Interviewer: What surface does the binder cover on this target, a TetR family transcriptional regulator from Actinomycetes?

Designer: A mostly helical patch of hydrophobic side chains bordered by arginines. The structures and binding effects here may be plausible, but all are computed, not measured.

Interviewer: The target sequence is: MAARRERRLRRGDGGAGDAKDRARPAGRLTFSERLRPIDLAVRDWARRDPAVAERLRRVDNRRMELLRETIGTFCTDPDEIEARSLMAFCMAIGSHFLAAEHPGRTRAEVIETAGSLILDRPPHRLGH

The starting binder, an 83-residue miniprotein, is: MSLFEIKIKLMSSPEVYQLLIEDEDDEDREVGDHLMLLLIDGESPEELLEGVDKFLERFGKNKKVKKIKKRFEEFKKVLRENM

The predicted pose of the binder on its target:
């Protein structure tokens, strides 16, 4: 489930300062109320509600299981499977928090390249 | 209406909100966990619609889910209108 979200991450974030870089009128009302992914809303809610935090922990565990299954189709080292899964999950979540700009590139282009690095690279064990 | 607004509208209904914050037993816990997961994972109206159908198929006999089945059907209608 989380792996599919990596390929479909919503572009942009709450950092409205980047609106001028998109070559479209950043001040138009149609984009002034950009909605954050529901993932961010749930994680913010979890900071205030212990029952939600506990549920989110269980849901995140299921999402990690799916990532391990997906990465396990082409990677056999369990330490590498875990690390690639964590990197993919962190990228999916973190992309919603980062306000950083990418000179000469869109966030979507950078995420696609990062996804390729995480999912397509050969295993990295000391014997390589 | 954006997919985010549709999801927030569902999560804000009192009975659905209760499913997300209240666990009376192990089945209710699984209901809430899967509901949260489907809301997080659905990145298109098509994906979310499929997820809701699977959710109702799996949990449709749960007493809390039965109570709000009409709300889920209304939600599905809104999703179809935004495809």
């Amino acid at each position: 489930m989380a792996a599919r979200r990596e390929r479909r991450l919503r572009r942009g974030d709450g950092g409205a300062g980047d609106a001028k870089d998109r070559a479209r009128p950043a001040g138009r009302l149609t984009f002034s109320e950009r909605l954050r992914p529901i993932d961010l809303a749930v994680r913010d809610w979890a900071r205030r509600d212990p029952a939600v935090a506990e549920r989110l922990r269980r849901v995140d565990n299921r999402r990690m299981e799916l990532l391990r299954e997906t990465i396990g189709t082409f990677c056999t080292d369990p330490d590498e499977i875990e690390a690639r899964s964590l990197m993919a999950f962190c990228m999916a979540i973190g992309s919603h928090f980062l306000a950083a700009e990418h000179p000469g590139r869109t966030r979507a282009e950078v995420i696609e390249t990062a996804g390729s690095l995480i999912l397509d690279r050969p295993p990295h064990r000391l014997g390589h | 209406m954006s997919l985010f607004e549709i999801k927030i509208k569902l999560m804000s209904s009192p009975e659905v909100y209760q499913l997300l914050i209240e666990d009376e037993d192990d089945e209710d816990r699984e209901v809430g966990d899967h509901l949260m997961l489907l809301l997080i994972d659905g990145e298109s109206p098509e994906e979310l619609l499929e997820g809701v159908d699977k959710f109702l198929e799996r949990f449709g006999k749960n007493k809390k889910v039965k109570k709000i089945k009409k709300r889920f059907e209304e939600f599905k209608k809104v999703l179809r209108e935004n495809m």

Should the first trial, the replacement L20V, be considered a downgrade?

Designer: Yes, a large predicted downgrade, with no reliable pose. Leu20, in the binder's second helix, rests against target Trp45 and makes a backbone hydrogen bond to Arg55. Valine is shorter and less suited to helices, which may unsettle both contacts.

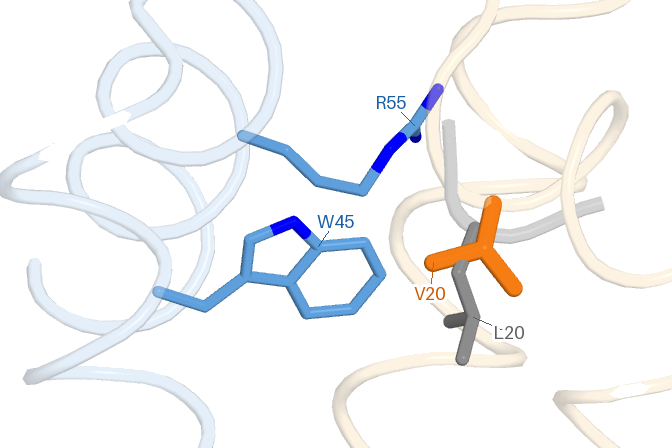
L20V near target Trp45 and Arg55, with the old side chain gray, the new one orange and target residues blue. The close-ups each come from a single predicted structure, whose polar contacts are dashed; the discussion ignores those that don't recur across predictions.

Interviewer: Is F4M/K7Q deleterious to binding?

Designer: No, it is predicted to be advantageous, and becomes the working design. Both first-helix positions keep their partners: Met4 meets target Pro37 and Ile38, and Gln7 meets Ile38. Elsewhere, binder Met11 reaches Val42 and Tyr17 hydrogen-bonds to Asp49, while the second helix loses some Trp45 contact. Neither replacement can be credited alone.

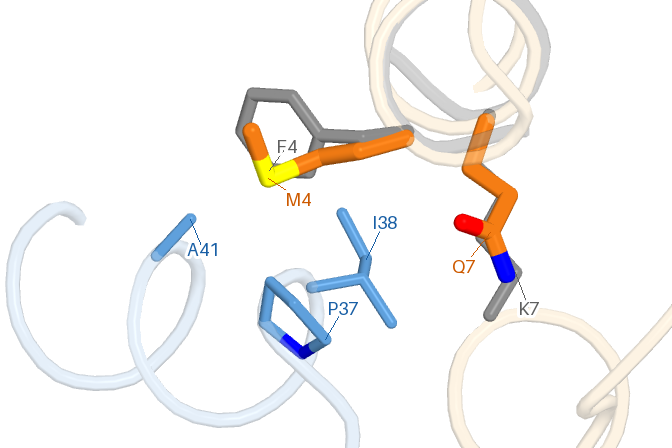
F4M/K7Q near target Pro37, Ile38 and Ala41.

Interviewer: Is the binder worse after M4V/R29P/L37H?

Designer: Yes, it is predicted to bind worse. Val4 keeps the same partners, but in the third helix Pro29 gives up arginine's backbone hydrogen bond to target Arg55 and only grazes Arg58. His37 retains leucine's contact with Val59 and adds Arg62. Proline may strain the helix, though any of the three could be responsible.

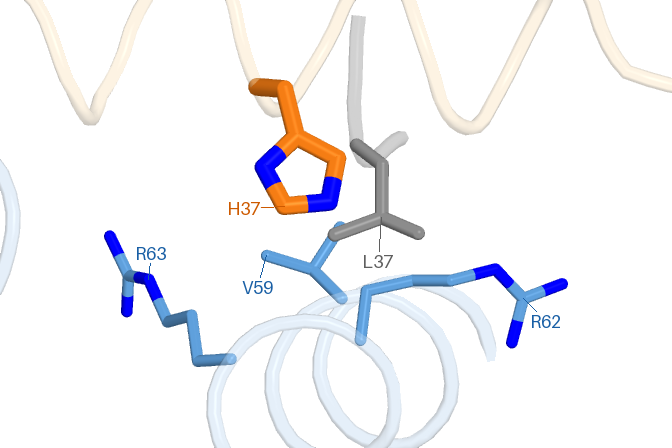
L37H near target Val59, Arg62 and Arg63.

Interviewer: Would Q7E/D41E be a downgrade?

Designer: No, a predicted upgrade, and both replacements are carried forward. Glu7 stays against target Ile38 and adds a salt bridge to Arg36. Glu41, ending the third helix, preserves aspartate's salt bridge to Arg63, while the backbone hydrogen bond to Arg36 passes to binder Gly42. Acidic groups plausibly suit this arginine-rich border.

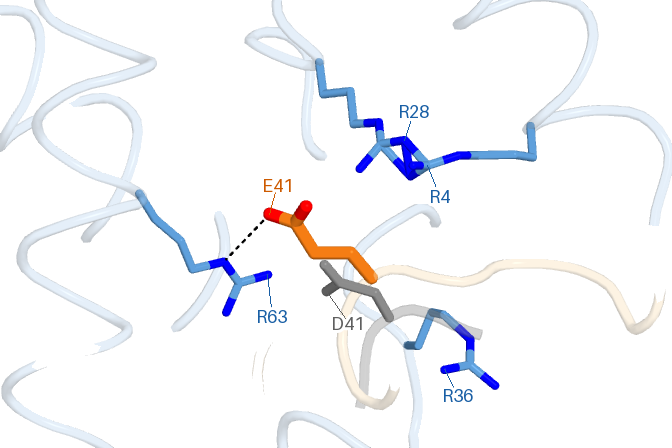
D41E near target Arg28, Arg36 and Arg63.

Interviewer: Does M36E harm binding?

Designer: Yes, it is predicted to be severely deleterious, leaving no dependable pose. Met36, in the binder's third helix, nestles among target Val42, Arg55, Leu56 and Val59. Burying a charge in that largely greasy site is probably costly, even beside an arginine.

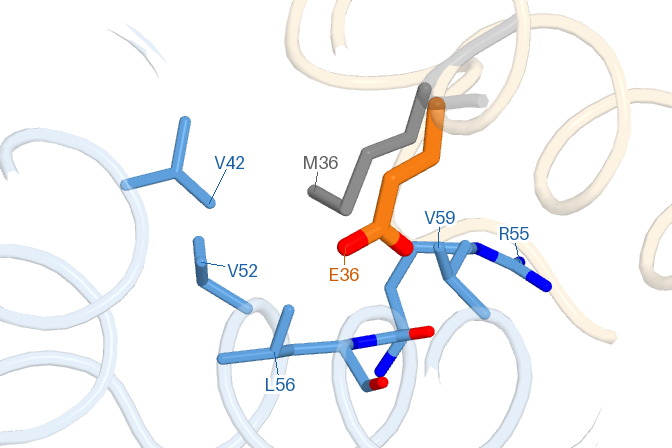
M36E near target Val42, Arg55, Leu56 and Val59.

Interviewer: Does E47L make a worse binder than the working design?

Designer: Yes, far worse in the prediction, with no convincing pose. Glu47, in the fourth helix, forms a salt bridge with target Arg8 in the starting design but has no stable partner in the working design, so the contacts don't explain this.

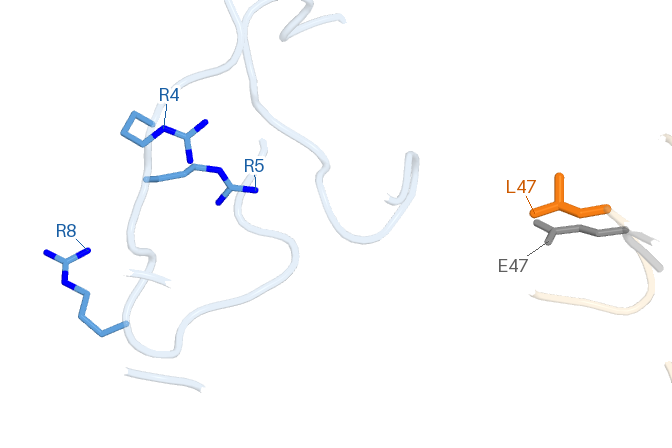
E47L near target Arg4, Arg5 and Arg8.

Interviewer: Should H34T count as a downgrade?

Designer: No, it is a predicted upgrade and joins the working design. Neither histidine nor threonine at this third-helix position consistently touches the target, so the benefit may be indirect.

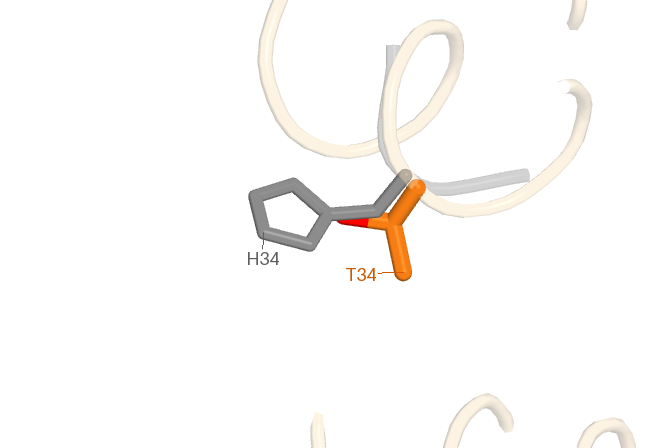
H34T, with no target residue close enough to be drawn.

Interviewer: Is M4F/I21T/D23P deleterious?

Designer: Yes, strongly so in the model, which finds no trustworthy pose. Beforehand, binder Met4 lies against target Pro37 and Ile38, Ile21 touches Ala51, and the loop residue Asp23 has no regular partner. Phenylalanine already fits position 4 in the starting design, so suspicion falls on the more polar threonine or the loop-stiffening proline.

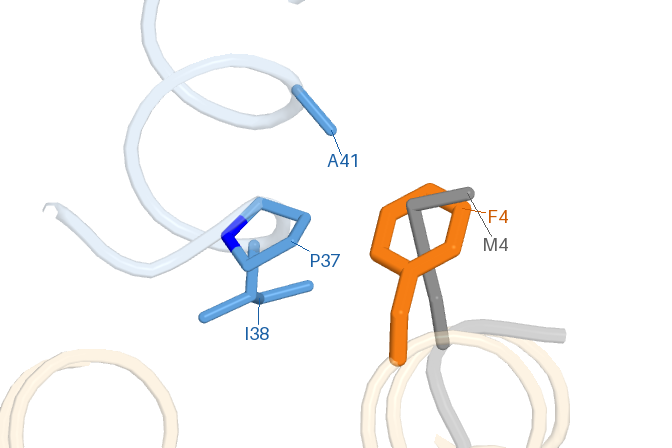
M4F near target Pro37, Ile38 and Ala41.

Interviewer: Is the binder worse with E30D/L38I?

Designer: Yes, it is expected to bind far worse. Neither third-helix position has a lasting target contact before or after, yet the pose moves: binder Met11 leaves target Ile38 and Val42, and Tyr17 stops packing against Asp49. Both new residues favor helices less, which might alter how the binder sits.

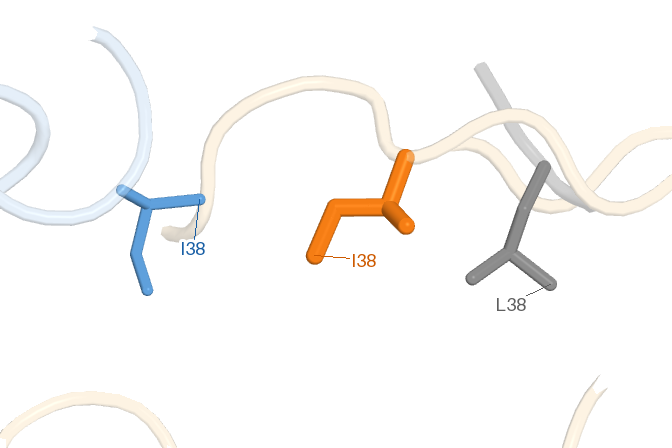
The binder's L38I near the target's Ile38.

Interviewer: Would you call M4F/L38I a downgrade?

Designer: No, essentially a lateral move in the prediction, so it is not kept. Phe4 adds target Ala41 to methionine's contacts, binder position 38 still has no steady partner, and Met36 loses target Leu56. Tolerating L38I here points toward E30D, or the combination, as the previous trial's problem.

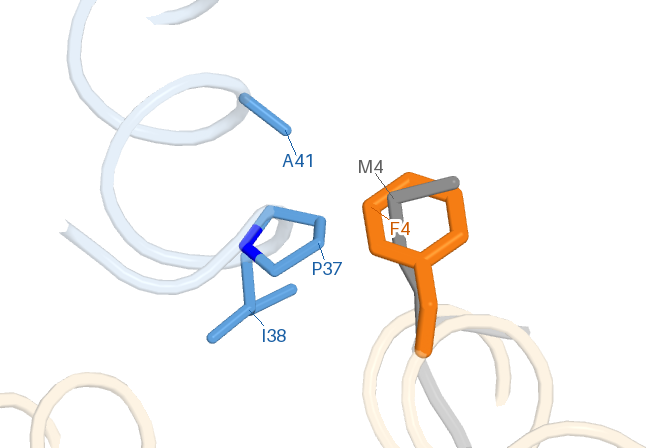
M4F near target Pro37, Ile38 and Ala41.

Interviewer: Is G32S/E41R harmful to binding?

Designer: Yes, the predicted harm is large, and no credible pose emerges. Gly32, in the third helix, just brushes target Arg55, so serine may crowd it. E41R swaps the salt-bridge partner of target Arg63 for a like charge, which probably repels it. The two effects can't be separated.

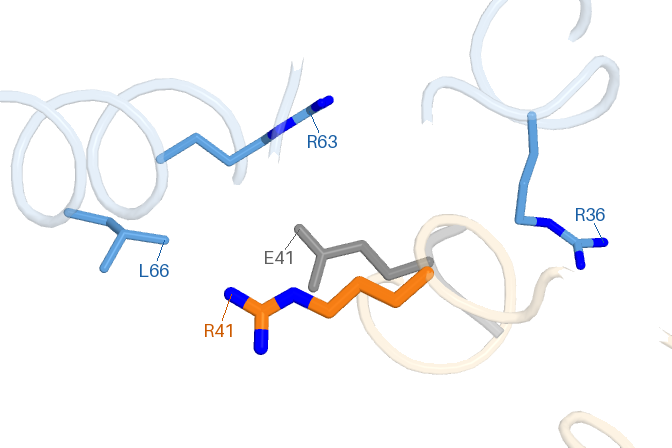
E41R near target Arg36, Arg63 and Leu66.

Interviewer: Does M4F/I8W/S12K leave us with a worse binder?

Designer: No, it is predicted to bind better, and all three enter the working design. Phe4 again adds target Ala41. Where binder Ile8 touches only target Ile38, Trp8 spans Ile38, Ala41 and Trp45. Lys12 also lies against Trp45, whereas serine has no steady contact, and binder Asp23 regains a salt bridge to Arg55. The larger first-helix side chains seem to cover the hydrophobic patch more fully, though none is tested alone.

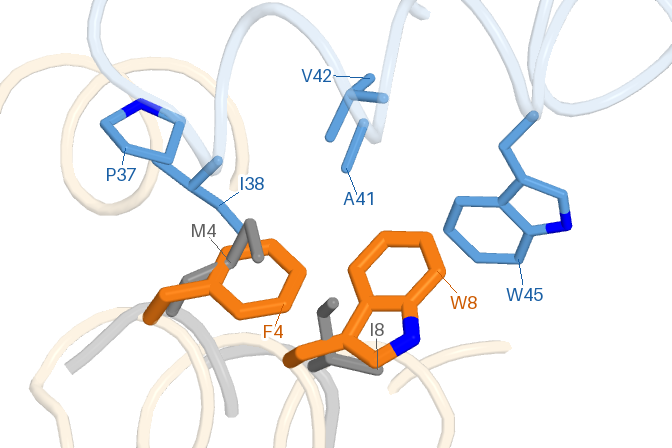
M4F and I8W near target Pro37, Ile38, Ala41, Val42 and Trp45.

Interviewer: Is F4M/Y17E/D23A a step down?

Designer: Yes, a predicted downgrade. Met4 loses target Ala41. Glu17 still touches Trp45 but lacks tyrosine's packing and hydrogen bond with Asp49, whose charge may repel it. Ala23 cannot keep the salt bridge to Arg55. Any of these losses could matter.

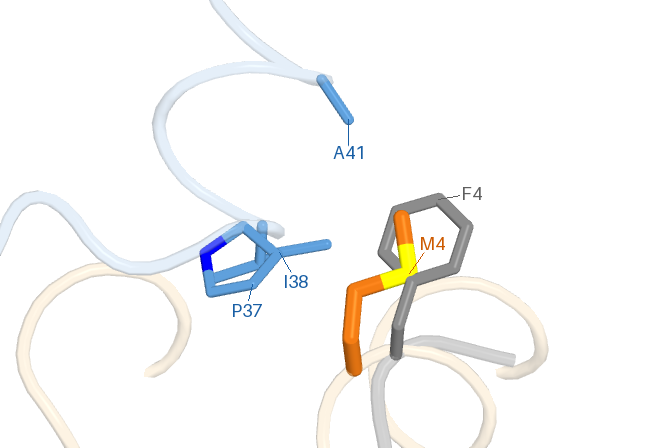
F4M near target Pro37, Ile38 and Ala41.

Interviewer: Is L3F/E43R deleterious?

Designer: No, it is predicted to be neutral, and the working design stands. Binder position 3 only skims target Arg36 with either side chain. In the loop, Glu43 packs against Arg36, while Arg43 makes glancing contact with it and Thr30. These peripheral positions appear tolerant, at least of this pair.

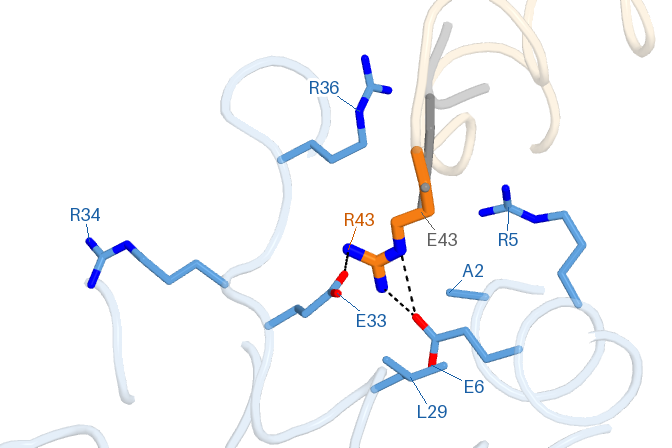
E43R near target Arg5, Glu33, Arg34 and Arg36.

Interviewer: Does the binder fare worse with M36Q/E43N?

Designer: Yes, far worse by prediction, with no reliable pose. Binder position 43, beside target Arg36, has just tolerated a charge reversal, so M36Q is the likelier cause. Glutamine is uncharged but, like glutamate, brings a polar group to methionine's site among target Val42, Leu56 and Val59.

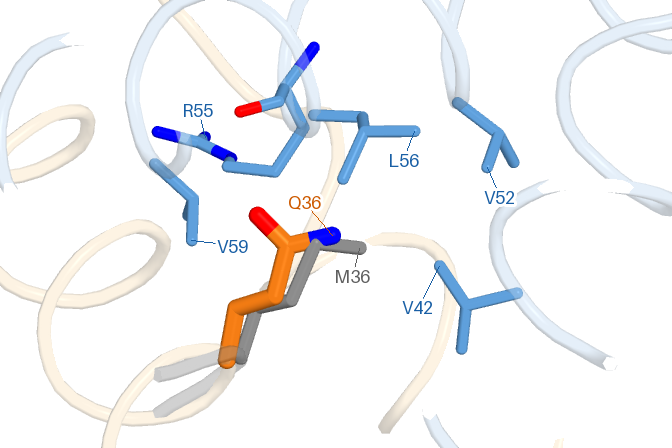
M36Q near target Val42, Arg55, Leu56 and Val59.

Interviewer: Should G32Q be considered a downgrade?

Designer: Yes, a predicted downgrade. Unlike glycine, Gln32 hydrogen-bonds to target Arg55 and Arg58. However, Arg55 loses its backbone hydrogen bond with binder Arg29, its salt bridge with Asp33 and its packing with Met36. The new side chain apparently displaces more valuable interactions.

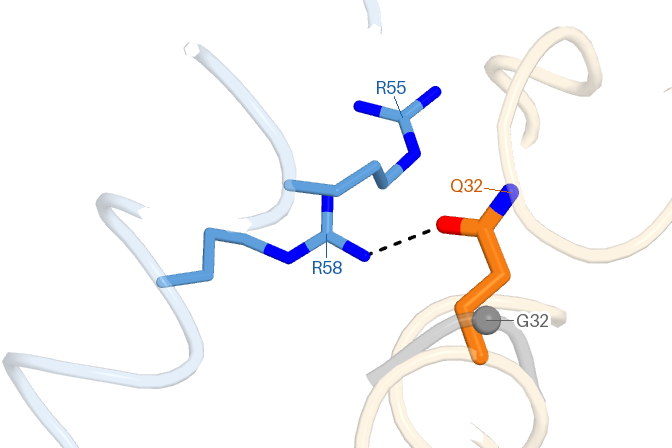
G32Q near target Arg55 and Arg58.

Interviewer: Which design comes out best overall?

Designer: The one completed by M4F/I8W/S12K, predicted to bind far better than the start, with a confidently modelled interface. Its net replacements are K7E/I8W/S12K/H34T/D41E, giving: MSLFEIEWKLMKSPEVYQLLIEDEDDEDREVGDTLMLLLIEGESPEELLEGVDKFLERFGKNKKVKKIKKRFEEFKKVLRENM

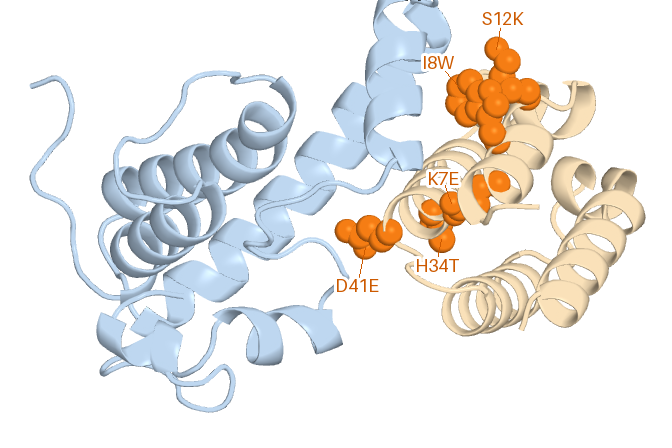
The final complex, with the target pale blue, the binder pale orange and side chains that differ from the start as orange spheres.

Interviewer: What does this target want from a binder?

Designer: The predictions favor broad nonpolar coverage of target Pro37, Ile38, Ala41, Val42 and Trp45 by binder Phe4, Trp8 and Met11, with Lys12 alongside. They favor methionine at 36 against target Leu56 and Val59, leucine at 20, and tyrosine at 17 to reach Asp49. Around that core, acidic binder residues at 23, 33 and 41 pair with target Arg55, Arg58 and Arg63.

They disfavor polar groups at binder position 36, added bulk at 32 and, less certainly, positive charge at 41 or prolines at 23 and 29. Positions without steady contacts matter too, with threonine preferred to histidine at 34 and glutamate to leucine at 47.